# A helical minibinder against a CatB-related O-acetyltransferase

The binder covered a surface of short strands and loops on a CatB-related O-acetyltransferase from Nitrospira sp. Nonpolar side chains lay across the middle of this patch, with basic residues toward either end.

Target sequence: MYIEEGLIAGDYVYIGPYSQLSPQVHIGHYSSLSAHVAVVGRDHYCDTPGTPIVFSGRPPSCVTRIGADVLVGHGAILLRGITIGNGAIVGAGAVVTKDVPPYAIVGGVPARVLRYRFNEQEHAIHEAMLAEPTRRGTHPGRPR

Starting binder, 80 residues: SPYILIATLARLVISFLRSGGDPDVAESIVKFMKEVMEAVPERAKTDRRYRRLVRAMRRFAKKPSLRRGRRLLRAARAAL

All structures and outcomes here were computed rather than measured, with each mutation's effect inferred from a prediction of the complex.

The binder's first helix laid Ile4, Leu5, Thr8 and Leu12 across the target's Val40, Ile77, Val95, Val109 and Pro110, while its Arg11 and Ser15 hydrogen bonded to the target backbone. The second helix ran from the target's Pro110, past Thr97 and Leu79, to the loop carrying Arg42.

## Along the second helix

The first design carried Ala39Asp, and the modelled interaction became stronger. Alanine had only grazed the target's Arg42, whereas aspartate packed against it and formed a salt bridge. Pairing that positive charge probably accounted for the gain, and this became the best design so far.

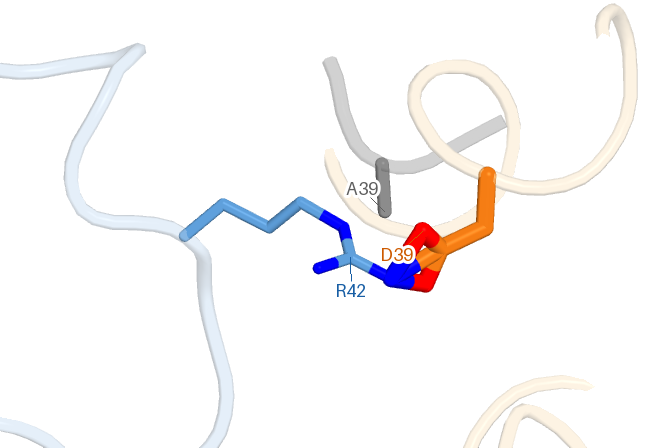
Ala39Asp beside the target's Arg42, with the old side chain in gray, the new one in orange and target residues in blue. These views use one predicted model apiece and draw its polar contacts as dashes; the text counts only contacts that most of the models share.

Ser28Asp left the modelled interaction about the same. Aspartate kept serine's hydrogen bond to the target's Thr97 and its contact with Pro110, and added salt bridges to Lys98 and Arg112. These may only have repaid the cost of taking a carboxylate out of water. The mutation was set aside.

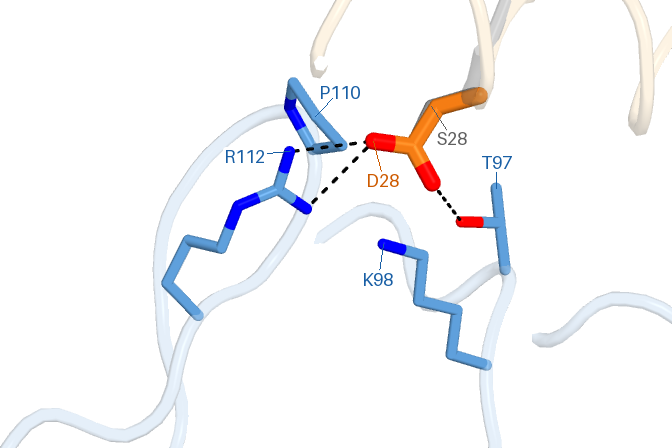
Ser28Asp among the target's Thr97, Lys98, Pro110 and Arg112.

Val25Ile also made little difference to the prediction. Both side chains rested on the target's Pro110, so the extra carbon found no new partner. Further along, the binder's Val36 picked up the target's Val40 while its Phe32 lost Leu79. Valine stayed.

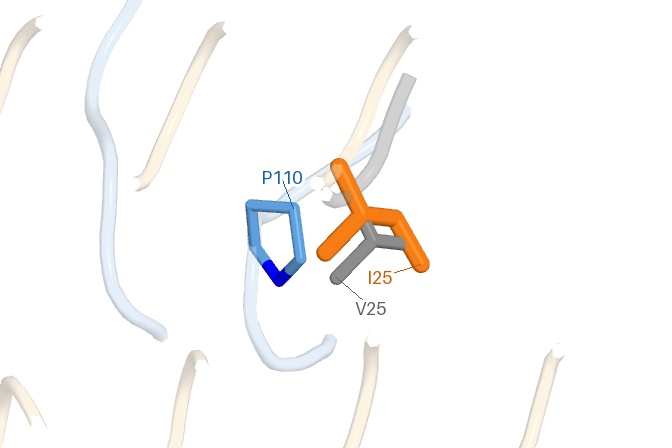
Val25Ile against the target's Pro110.

## Both helices and the central patch

With Ser15Leu + Glu35Arg, the modelled interaction was far weaker, and the binder could not be placed reliably. Leucine lacked the hydroxyl with which Ser15 could bond to the backbone of the target's Val109. Glu35 had lain against the target's Gly41 and Leu79, and arginine there would bring positive charge near Arg42. Either mutation could have been responsible, and both were dropped.

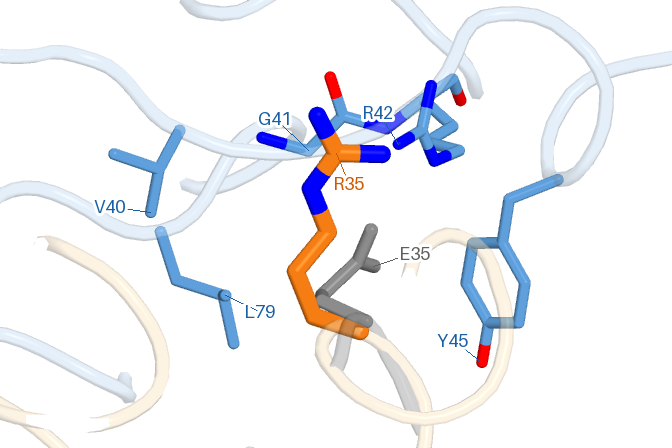
Glu35Arg laid onto the earlier design's pose, near the target's Gly41, Arg42 and Leu79.

Leu12Phe + Asp24Glu + Ser28Leu + Lys31Pro weakened the modelled interaction sharply and was discarded. No dependable pose emerged, so any explanation rested on the old contacts. Phenylalanine might have crowded Leu12's place among the target's Val95, Val109 and Pro110, and leucine could not repeat Ser28's hydrogen bond to Thr97. Proline, lacking a backbone NH, could have disrupted the second helix. Asp24 had only brushed the target's Lys98.

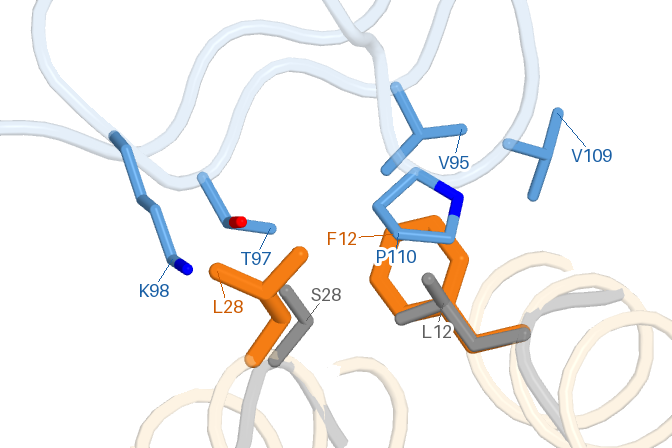
Ser28Leu and Leu12Phe laid onto the earlier design's pose, with the target's Val95, Thr97, Val109 and Pro110.

A much weaker modelled interaction also followed Ser28Tyr + Phe32Leu, which was not kept. It put a large ring where serine had fitted against the target's Thr97 and Pro110, and removed the ring that had packed on Leu79. The binder's placement became uncertain, and this design could not separate the two effects.

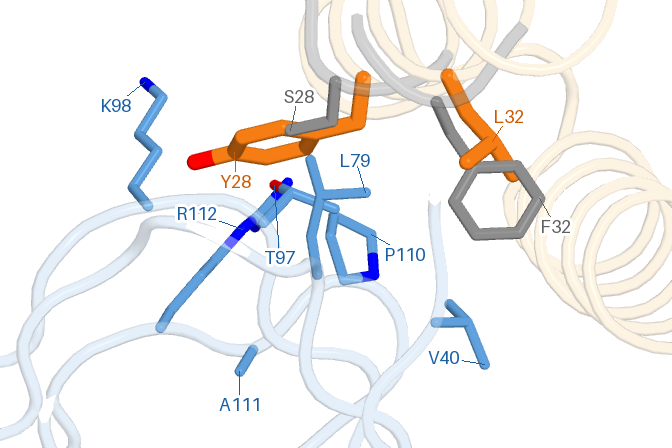
Ser28Tyr and Phe32Leu near the target's Val40, Leu79, Thr97 and Pro110.

For Ile4Leu + Leu12Phe + Val25Lys + Asp39Ala, the modelled interaction fell steeply, again without a trustworthy pose. Ile4 had made only glancing contact, but the other mutations enlarged the well-packed Leu12, placed a charge against the target's Pro110 and removed the salt bridge to Arg42. The blame could not be apportioned, and none was retained.

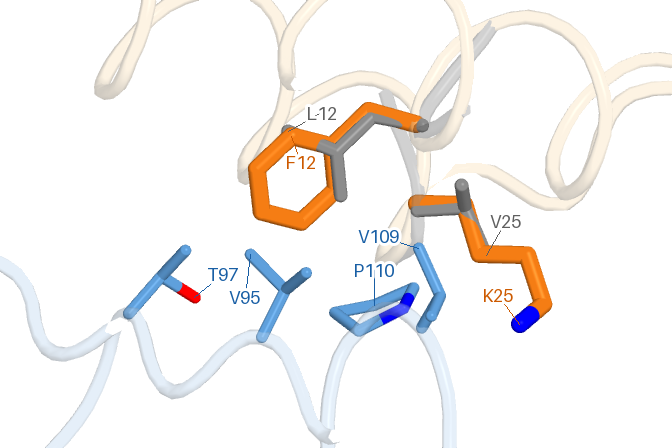
Leu12Phe and Val25Lys laid onto the earlier design's pose, by the target's Val95, Val109 and Pro110.

Leu12Ala + Ser15Arg + Asp24Ser + Glu38Tyr made the modelled interaction far weaker, with no convincing binding position. Alanine would have left much of Leu12's nonpolar site empty, and arginine would have put a long side chain where Ser15 approached the backbone of the target's Val109. Those seemed likelier causes than the mutations of Asp24 and Glu38, which had scarcely reached the target. The best design so far remained the one with Ala39Asp alone.

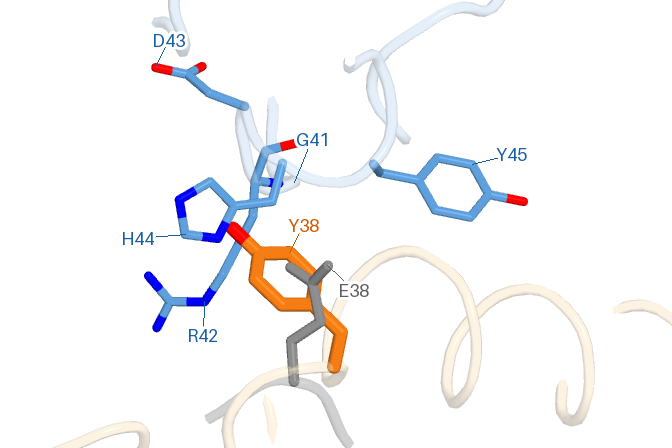
Glu38Tyr laid onto the earlier design's pose, beside the target's Arg42, His44 and Tyr45.

## The second helix and the rim of the site

Lys31Gly + Glu35Met gave a weaker modelled interaction and was dropped. Lys31 had packed on the target's Leu79 and hydrogen bonded to the backbone of Thr97, while glycine held no lasting contact and tends to loosen helices. Methionine touched the target's Gly41 and Leu79 much as glutamate had. The visible loss was at position 31, though methionine could have contributed too.

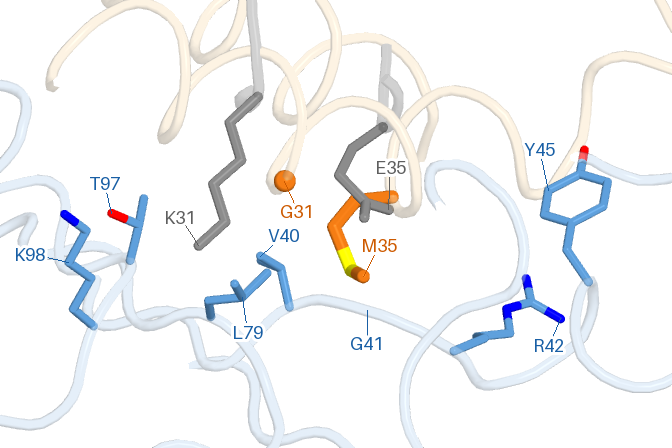
Glu35Met and Lys31Gly with the target's Gly41, Leu79, Thr97 and Lys98.

The modelled interaction barely moved with Val25Thr. Threonine, similar in shape to valine, stayed on the target's Pro110 and added a hydrogen bond to Arg112. Water may have competed for that bond, and valine was again retained.

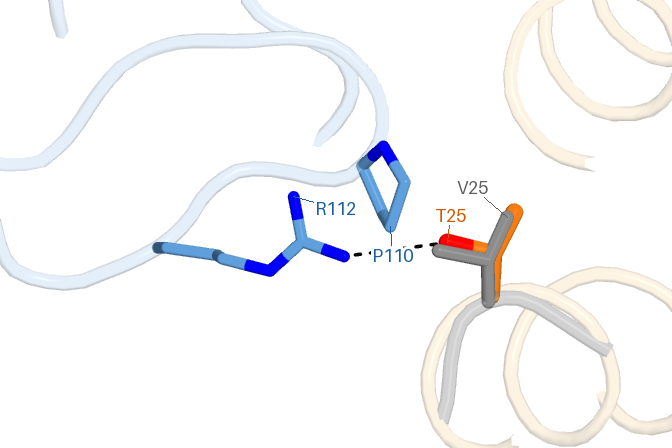
Val25Thr beside the target's Pro110 and Arg112.

Glu38Asp had no appreciable effect on the modelled interaction. Glutamate had skimmed the target's Arg42, His44 and Tyr45, whereas the shorter aspartate settled against His44 and hydrogen bonded to it. The contacts did not explain why this brought no gain, and the mutation was left out.

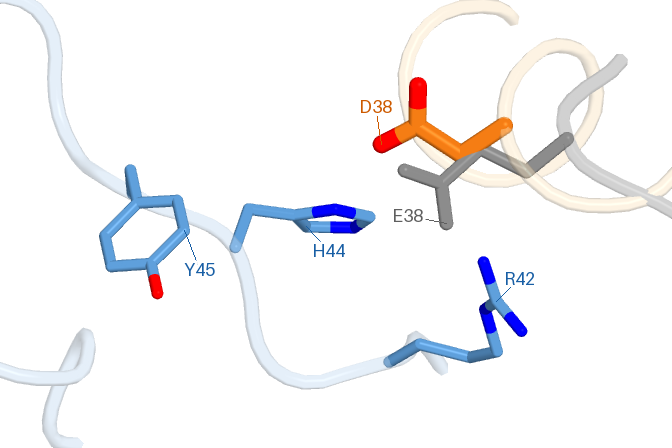
Glu38Asp near the target's Arg42, His44 and Tyr45.

Ile4Lys + Lys34Leu produced a modelled interaction of similar strength. Lys4 packed on the target's Ile77, which isoleucine had only grazed, and Leu34 reached Phe55, where lysine had found no regular partner. These peripheral contacts apparently added little overall, and neither mutation was carried forward.

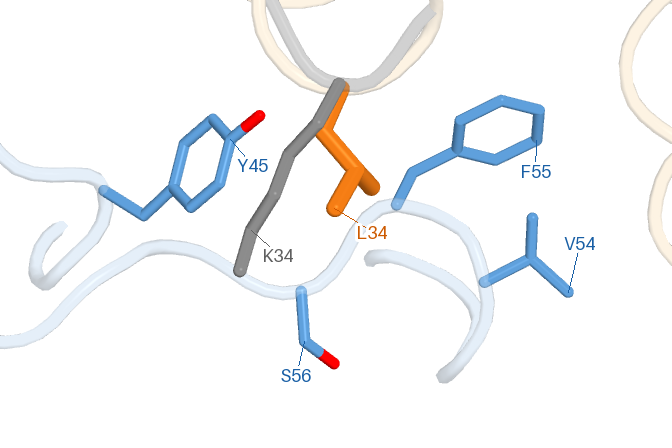
Lys34Leu near the target's Tyr45, Val54 and Phe55, with the old binder laid onto the new pose.

## From the Lys98 loop to the Arg42 loop

Ser28Asp + Glu35Ala strengthened the modelled interaction and became the best design so far. Asp28 again bonded to the target's Thr97 and paired with Lys98 and Arg112, while Ala35 drew back from Gly41 and Leu79, where glutamate had packed. Since Ser28Asp alone had made no clear difference, Glu35Ala evidently mattered, either by itself or in combination. A small side chain may have let the helix sit more comfortably.

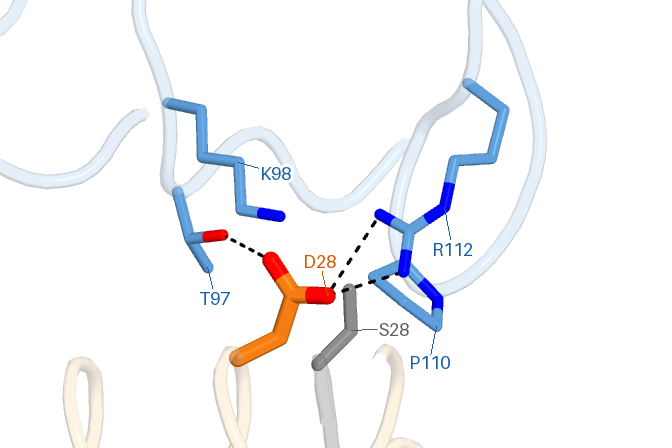
Ser28Asp with the target's Thr97, Lys98, Pro110 and Arg112.

Phe32Leu, now tested by itself, made the modelled interaction far weaker. Phenylalanine had spanned the target's Val40, Leu79 and Thr97, but leucine hardly reached Val40 and Leu79. New packing between the binder's Asp28 and the target's Thr97 did not compensate. The broad ring seemed necessary to fill this space and was kept.

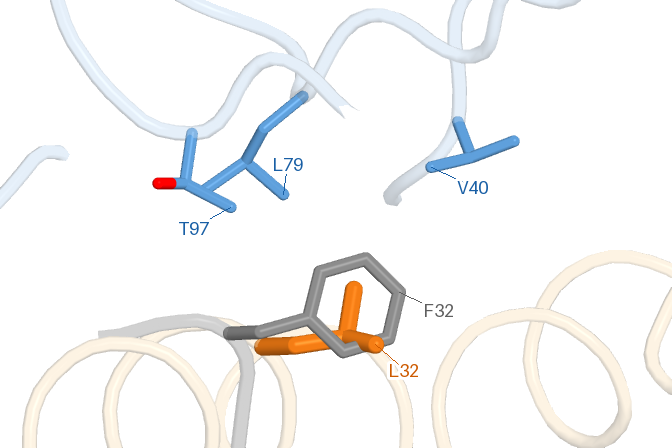
Phe32Leu against the target's Val40, Leu79 and Thr97.

With Lys31Arg the modelled interaction grew stronger, giving a new best design so far. Lysine had packed on the target's Leu79 and Thr97 and bonded to the Thr97 backbone, whereas arginine lay against Thr97 and Lys98. Its flat guanidinium group may have covered that surface better, but with a hydrogen bond lost, the contacts gave no clear explanation.

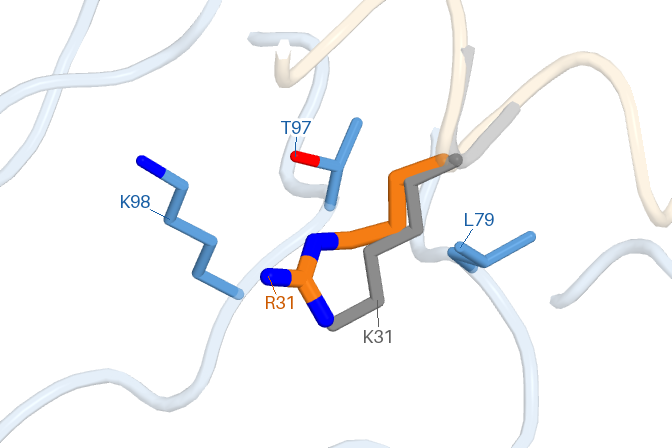
Lys31Arg near the target's Leu79, Thr97 and Lys98.

Ala35Met weakened the modelled interaction. Methionine packed on the target's Gly41, His44 and Leu79, far more extensively than alanine had. However, the binder's Phe32 lost the target's Val40, and its Glu38 lost a hydrogen bond to the Arg42 backbone. The longer side chain probably pushed its neighbours out of position, so alanine stayed.

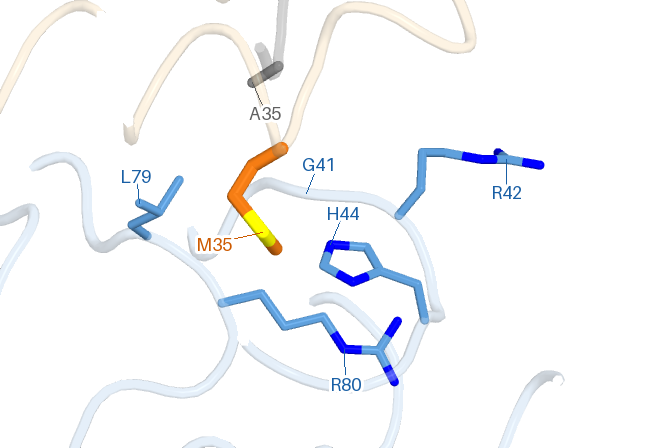
Ala35Met among the target's Gly41, Arg42, His44 and Leu79.

Ile14Glu + Ile29Thr + Glu38Asp + Pro64Arg yielded a stronger modelled interaction, and all four were kept. Only position 38 was in steady contact with the target. By now Glu38 had bonded to the backbone of the target's Arg42 and Asp43 and paired with Arg80, but sat close to the like charge of Asp43. Aspartate kept the Arg42 bond, gave up the Asp43 and Arg80 contacts, and bonded to His44. Reduced repulsion may have helped, although Glu38Asp alone had made little difference earlier, and the other mutations could have acted through the binder's fold.

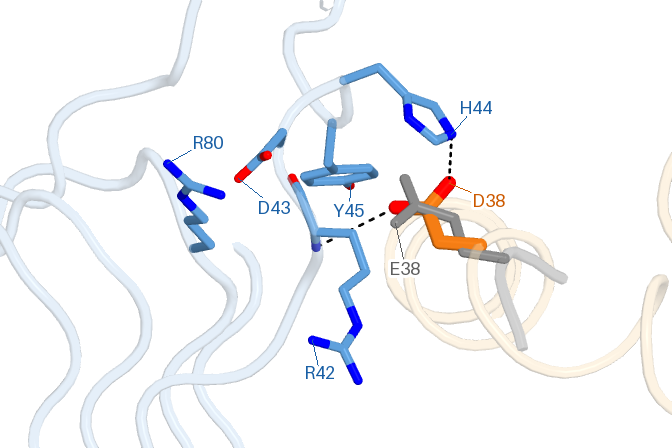
Glu38Asp with the target's Arg42, Asp43, His44 and Arg80.

Asp28Lys left the modelled interaction much weaker and was rejected. Lysine packed on the target's Lys98 and Pro110 and bonded to the Ala111 backbone, but lost the hydrogen bond to Thr97 and the salt bridges to Lys98 and Arg112. The binder's Ile4 also lost the target's Ile77. A positive charge between basic residues was the likely problem.

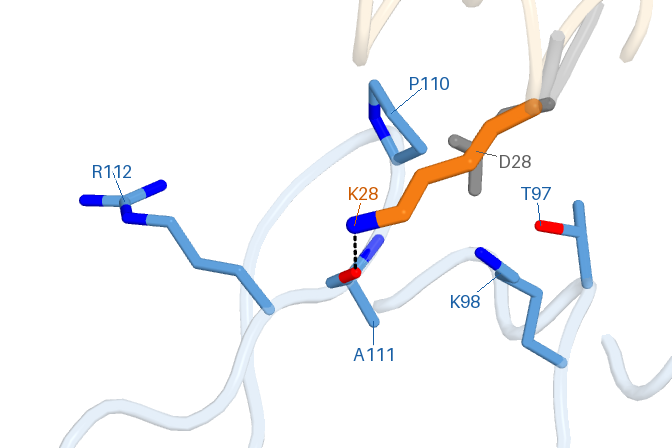
Asp28Lys among the target's Thr97, Lys98, Ala111 and Arg112.

## The whole interface

The best design overall carried Ile14Glu + Ser28Asp + Ile29Thr + Lys31Arg + Glu35Ala + Glu38Asp + Ala39Asp + Pro64Arg. Its interface was confidently predicted, and its modelled interaction was far stronger than the starting binder's.

Final sequence: SPYILIATLARLVESFLRSGGDPDVAEDTVRFMKAVMDDVPERAKTDRRYRRLVRAMRRFAKKRSLRRGRRLLRAARAAL

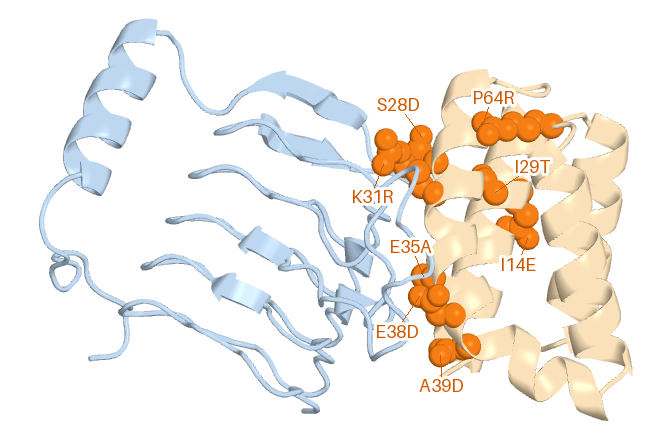
The final complex, with the target in pale blue, the binder in pale orange and side chains that differ from the start as orange spheres.

The predictions favored a well-filled nonpolar centre flanked by acidic side chains. The binder's Phe32 covered the target's Val40, Ile77 and Thr97, and leucine was a poor substitute. On the first helix, Leu12 packed on the target's Val95, Val109 and Pro110, while Ser15 bonded to the Val109 backbone. Every design that altered either fared much worse, though always with other mutations present.

Around that centre, the predictions favored aspartate at binder position 39 to meet the target's Arg42, and arginine at 31 against Thr97 and Lys98. Position 28 suited a short hydrogen-bonding side chain, with aspartate complementing the target's Lys98 and Arg112. Position 35 did best with alanine, position 38 accepted either acidic residue, and position 25 tolerated valine, isoleucine or threonine.

The predictions argued against positive charge at 28, a smaller side chain at 32 and bulk at 35. Less certainly, they discouraged large side chains at 28 and glycine or proline at 31.